# Editing a minibinder against a Rosenbergiella DUF4440 protein

The target was a DUF4440 domain-containing protein from Rosenbergiella. Its binding site spanned helices, strands and loops, mixing hydrophobic side chains with charged and polar ones.

Target sequence: MIDTLKQLELALQGKQRKDPQWLDAILHKDFREITRSGLIVDRTQTIVALLQQAEIPHYSSDNFILTQPTPESALLTYRTRLSDGSEVTLRSSYWLWQDNVGWQLYFHQGTAERLR

Starting 94-residue minibinder: SKEEEAIKIVEKIIKLLEKDPLATDPKVEKLLKKLQKMVKNFPFDPEIRKVAKEIANVIYAFLYGEDGGPSKLAIKQLKKLLKKLKKLVKEEKQ

Here is the predicted structure of the unmutated complex.
């Protein structure tokens, strides 16, 4: 379970995010996110933005923790940083299982990590 | 001129992102919308229009892509495109 959702998160960070058919399959119809800038972004805006992005960021990801409030839902939390160690972000993703479809991303939120 | 106004908008966005990498001030989004409107409605030279549209796309991807993309990447791309925009505007005046 956690390896499956971890691989989906990593795919969203990489070149697979440029495949509009894959995005349409993996993003829930009601997907939205709240950005580090404090913006509420809907599914269409996310898809357009990902497809328009010319250079894909190179993240490293760690601290994956999976919690399942129900068998058909999963909260995945983790941390990302750029390869130079900057822009550390704490992330939350809420996944829903859909019969005959599989896991779809329902919600995502990133929070800039506070410097200690 | 509209070309110089577009340059000033991009310069302001870069300064805002350098000061506030999370772009929590709504000015970045407001300036993006202004730039998009200019690209849509003003008859820029085709090469200038293309670069201005690329700039708008970079800012859009930063604000709305994957939880607000990394500001370092956006700033790098914007500075490169701004240099190109300035060159094209200077060449048009000659």
């Amino acid at each position: 379970m956690i390896d499956t959702l971890k691989q989906l998160e990593l795919a969203l960070q990489g070149k697979q995010r440029k495949d509009p058919q894959w995005l349409d399959a993996i993003l829930h119809k009601d997907f939205r996110e709240i950005t580090r800038s404090g913006l509420i972004v809907d599914r269409t805006q996310t898809i357009v933005a990902l497809l328009q992005q010319a250079e894909i960021p190179h993240y490293s990801s760690d601290n994956f923790i999976l919690t399942q409030p129900t068998p058909e839902s999963a909260l995945l939390t983790y941390r990302t940083r750029l390869s130079d160690g900057s822009e550390v972000t704490l992330r939350s993703s809420y996944w829903l299982w859909q019969d005959n479809v599989g896991w779809q991303l329902y919600f995502h939120q990133g929070t800039a990590e506070r410097l200690r | 001129s509209k070309e110089e106004e577009a340059i000033k908008i991009v310069e302001k966005i870069i300064k805002l992102l350098e000061k506030d990498p999370l772009a929590t001030d709504p000015k970045v989004e407001k300036l993006l919308k202004k730039l998009q409107k200019m690209v849509k409605n003003f008859p820029f030279d085709p090469e200038i229009r293309k670069v201005a549209k690329e700039i708008a796309n970079v800012i859009y991807a930063f604000l709305y892509g994957e939880d607000g993309g990394p500001s370092k990447l956006a700033i790098k791309q914007l500075k490169k495109l701004l240099k190109k925009l300035k060159k094209l505007v200077k060449e048009e005046k000659q």

All structures and binding outcomes here were computed predictions, not experimental measurements. Each mutant was made from, and compared with, the working design, meaning the best design up to that point.

## A61Q, G65K, E66I and K76Q

With A61Q, G65K, E66I and K76Q, predicted binding deteriorated sharply versus the starting design, which was retained. Binder Ala61 had rested against target Gln53, and binder Glu66 had formed a salt bridge with target Arg17. The mutant could not be placed reliably on the target, leaving the cause unresolved.

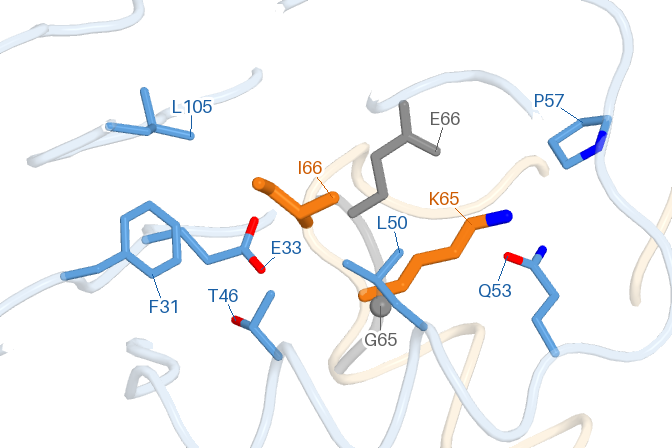
E66I and G65K (old side chains gray, new orange) with target residues in blue, including Glu33, Leu50 and Gln53. Each close-up shows one of several predicted models, with close polar atoms joined by dashes; the discussion ignores those that don't recur across predictions.

## R49E

R49E was examined next; predicted binding was essentially unaffected, and the edit was dropped. Neither residue at this helix 3 position touched the target consistently, which probably explains why charge reversal mattered little.

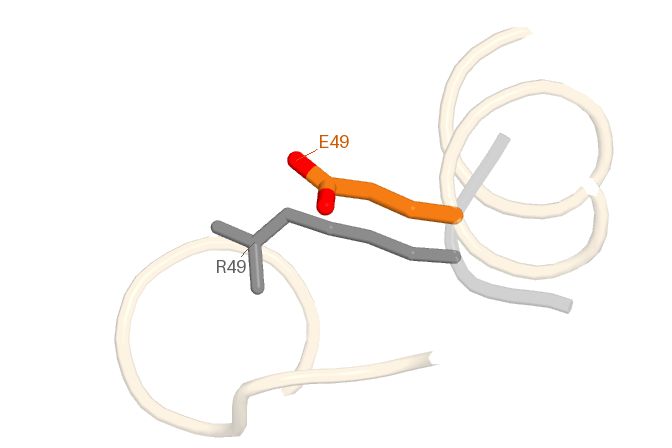
R49E, with no target residue near enough to draw.

## A23G

In terms of predicted binding, A23G was neither a gain nor a loss, and it was not adopted. Alanine and glycine in this binder loop both only grazed target Ser37, although binder Thr24 gained contact with that serine.

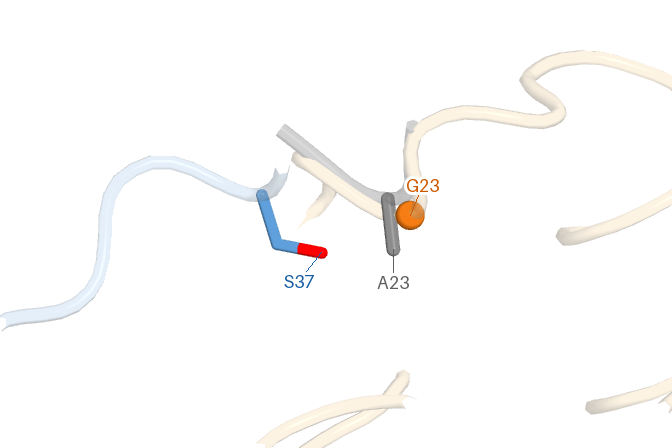
A23G beside target Ser37.

## A23E, N57R, A61S and L63V

With A23E, N57R, A61S and L63V, the binder's modelled hold loosened, and the set was discarded. Binder Glu23 gained a salt bridge to target Arg114, and binder Ser61 hydrogen-bonded to the target backbone. However, Arg57 and Val63 in binder helix 3 largely lost their predecessors' packing against target Gln52 and Leu39, respectively. Lost packing may have outweighed the new polar contacts.

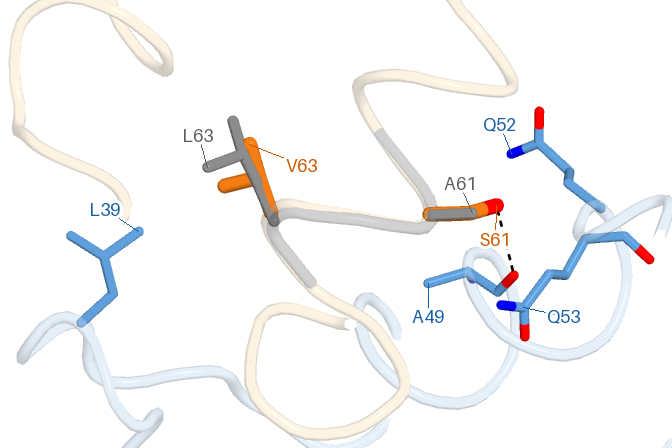
A61S and L63V with target Leu39, Ala49, Gln52 and Gln53.

## L17I, L22N, G65A and S71A

The mutant carrying L17I, L22N, G65A and S71A was expected to bind more tightly, and it became the working design. Binder loop residue Ala65 packed against target Ala49 and Leu50, which glycine had only brushed. Binder Asn22 hydrogen-bonded to target Arg36, binder Ala71 kept the backbone bond to target Glu87 without serine's side-chain bond, and binder Ile17 made no lasting contact. An added methyl group on a hydrophobic patch plausibly helped, but no edit was tested alone.

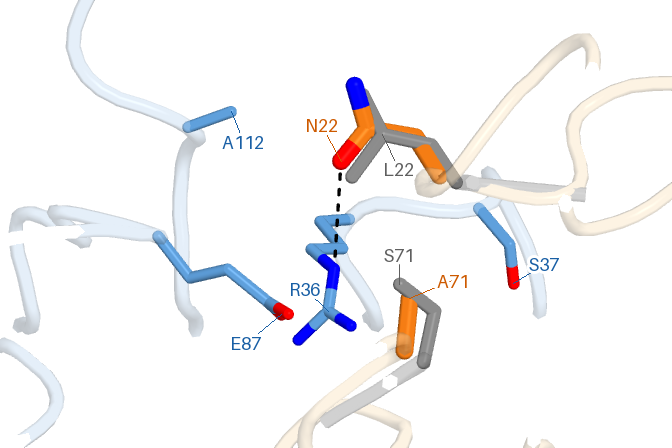
L22N and S71A with target Arg36, Ser37, Glu87 and Ala112.

## E47K

After E47K, predicted binding held steady, and the working design stayed as it was. This helix 3 position made no stable target contact with either charge.

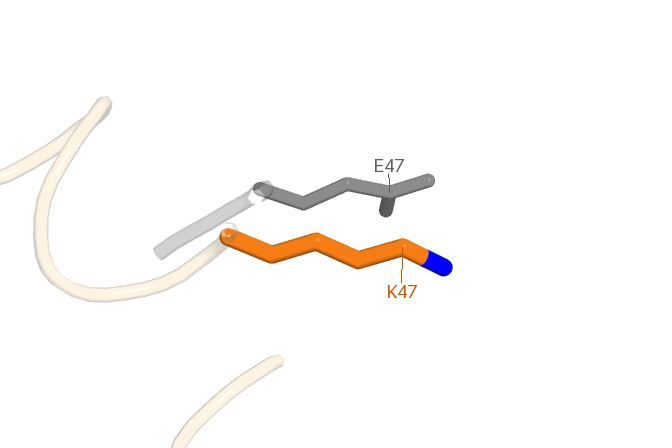
E47K, with no target residue within drawing range.

## V10T and G69I

V10T and G69I were examined together; they enhanced predicted binding and were carried forward. In the binder loop before helix 4, Gly69 had made a backbone hydrogen bond to target Arg36, whereas Ile69 packed against target Gln53. The backbone of binder Gly68 also gained a bond to target Arg17, suggesting that the loop had resettled. Binder Thr10 in helix 1 lay outside the interface, though an indirect contribution could not be excluded.

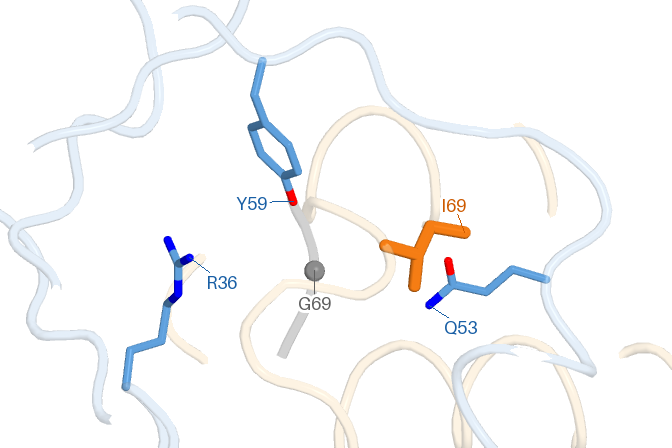
G69I with target Arg36, Gln53 and Tyr59.

## E47K

Tried in the updated working design, E47K was neither a gain nor a loss in predicted binding and was left out. The position still did not engage the target.

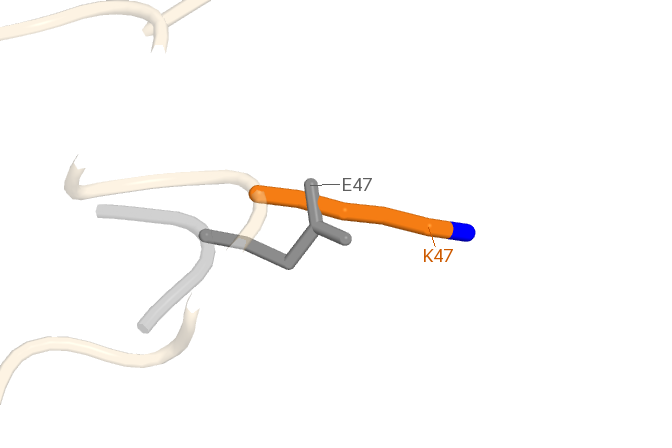
E47K, without any target residue close enough to show.

## P70Y and A71N

With P70Y and A71N, the modelled hold loosened greatly, and both were rejected. Binder Pro70 had lain against target Pro57 and Leu82; tyrosine kept the former but exchanged the latter for target Gln53. Binder Asn71, at the start of helix 4, lost the backbone bond to target Glu87. Larger side chains may have unseated this turn.

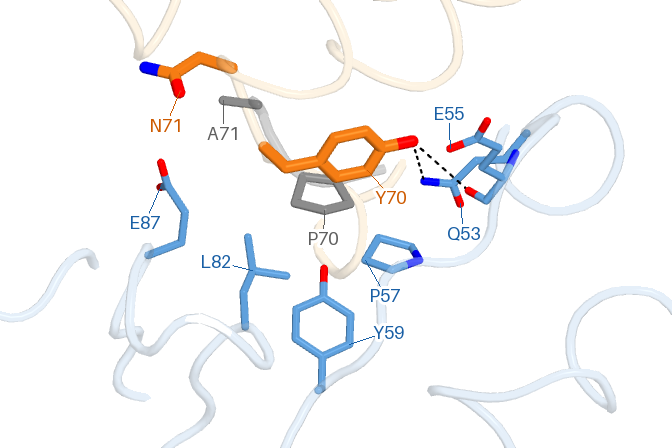
P70Y and A71N with target Gln53, Pro57, Leu82 and Glu87.

## E66F

The E66F mutant was expected to bind about as tightly as the working design and was not kept. By this stage binder Glu66 sat where binder Asp67 had started, forming salt bridges with target Arg36 and Arg91. Phenylalanine instead packed against target Leu12, Leu105 and His108, so hydrophobic contact may have compensated for the lost charge pairing.

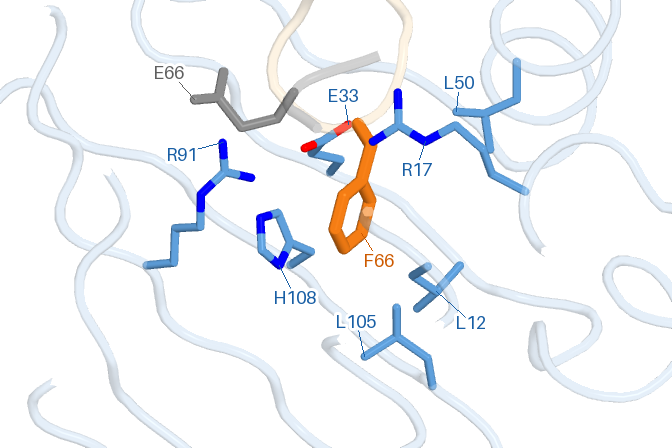
E66F with target Leu12, Arg91, Leu105 and His108.

## L63F, P70S, L73Q and Q77Y

Under L63F, P70S, L73Q and Q77Y, predicted binding deteriorated steeply, and none was retained. Binder Phe63 still met target Leu39, and binder Tyr77 only skimmed the surface. Binder Ser70 lost proline's contact with target Pro57, while binder Gln73 moved from target Glu55 to Pro57 and the Ile56 backbone. Losing the rigid proline and nonpolar leucine was a possible cause, though the edits were not separated.

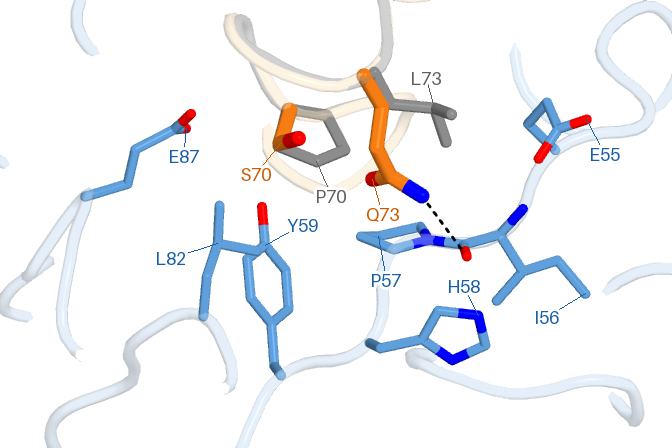
P70S and L73Q with target Glu55, Ile56, Pro57 and Leu82.

## A71V

A71V, examined alone, diminished predicted binding and was dropped. Valine kept the backbone bond to target Glu87 and added packing there, but binder Glu66 lost its salt bridge to target Arg91. A branched side chain at the start of helix 4 may have displaced the preceding loop.

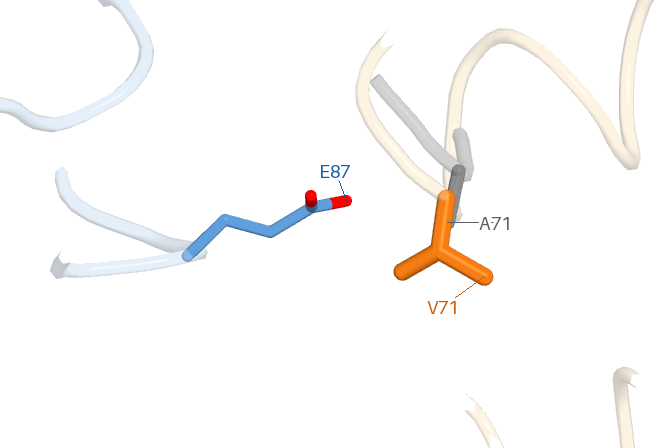
A71V beside target Glu87.

## E66R

In terms of predicted binding, E66R was a step backward, so glutamate stayed. Arginine paired with target Glu9 and contacted target Leu12, Tyr78 and His108, but gave up the salt bridges to target Arg36 and Arg91. A positive charge probably suited this arginine-lined region less well.

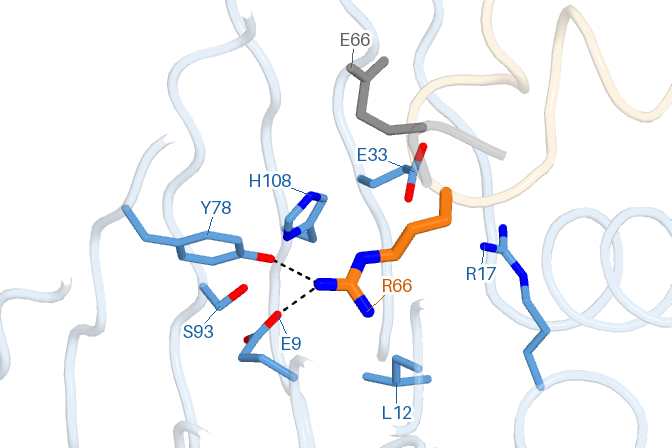
E66R with target Glu9, Leu12, Tyr78 and His108.

## A23G

With A23G in the current working design, the modelled hold tightened, and the edit was kept. Binder residues 22 and 23 lost backbone bonds to target Ser37, and binder Glu66 lost its bridge to target Arg91. In exchange, binder Thr24 packed against target Ser37 and binder Asn57 hydrogen-bonded to target Gln52. These contacts did not clearly explain the gain; the earlier neutral result suggested a dependence on the intervening edits.

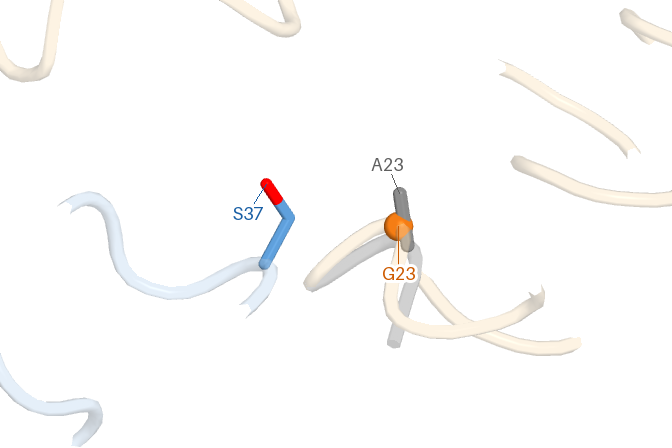
A23G next to target Ser37.

## E66Q

The E66Q mutant was expected to bind far more weakly and was rejected. Glutamine lost the salt bridge and hydrogen bond to target Arg36 and turned toward target Thr46 and Leu50, while binder Asp67 and Gly68 lost their backbone bonds to target Arg17. The neutral amide perhaps offered neither glutamate's charge pairing nor phenylalanine's hydrophobic surface.

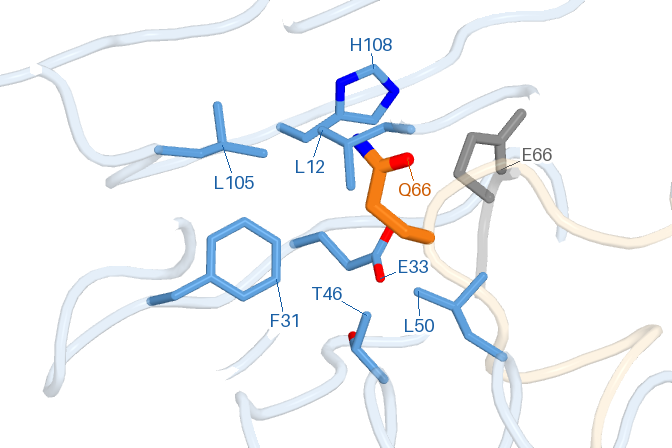
E66Q with target Glu33, Thr46, Leu50 and His108.

## A71I and L73A

After A71I and L73A, predicted binding deteriorated sharply, and the working design was unchanged. Binder Ile71 added packing against target Arg36 and Glu87, but binder Glu66 lost its bridge to that arginine. Binder Ala73 no longer reached target Glu55 and Pro57. Crowding by isoleucine, removal of the leucine, or both could have been responsible.

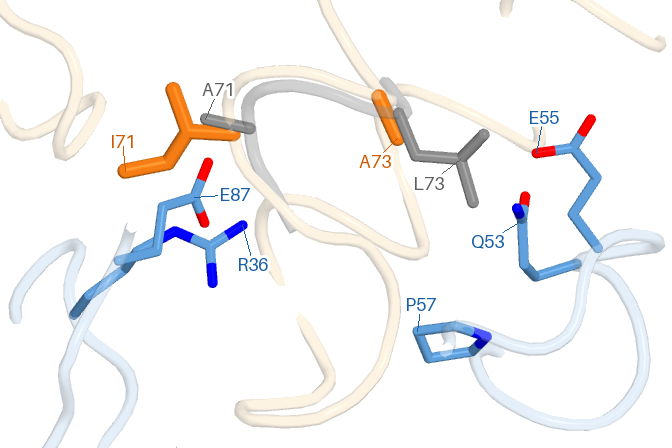
A71I and L73A with target Arg36, Glu55, Pro57 and Glu87.

## Combined edits: V10T, L17I, L22N, A23G, G65A, G69I and S71A

The best design overall carried these seven edits. It was predicted to bind far better than the start, with a confidently modelled interface.

Final sequence: SKEEEAIKITEKIIKLIEKDPNGTDPKVEKLLKKLQKMVKNFPFDPEIRKVAKEIANVIYAFLYAEDGIPAKLAIKQLKKLLKKLKKLVKEEKQ

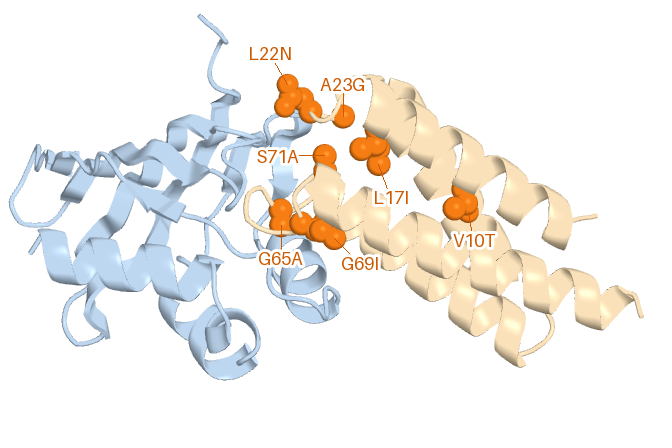
The final complex, with the target pale blue, the binder pale orange and side chains differing from the start as orange spheres.

## What the predictions favored

The predictions favored an acidic binder loop, with Glu66 paired to target Arg36 and Asp67 to target Arg91. At binder position 66, phenylalanine was tolerated, whereas arginine and glutamine were disfavored.

Nonpolar packing flanked these charges. On one side, binder Tyr60, Ala61, Leu63, Tyr64 and Ala65 covered target Leu39, Val41, Val48, Ala49 and Leu50. On the other, binder Ile69, Pro70 and Leu73 met target Gln53, Pro57 and Leu82. Binder Asn57 and Lys72 added polar links to target Gln52 and Asp84, respectively. These residues were either never edited or edited only in groups, so their individual importance remained uncertain.

Small residues were favored at binder position 71 and, depending on context, at position 23. Charge reversals outside the interface brought no predicted benefit. The changes to avoid, as modelled, were added bulk at position 71 and sets of edits that gave up the packing of binder Leu63, Pro70 or Leu73, even when new contacts formed.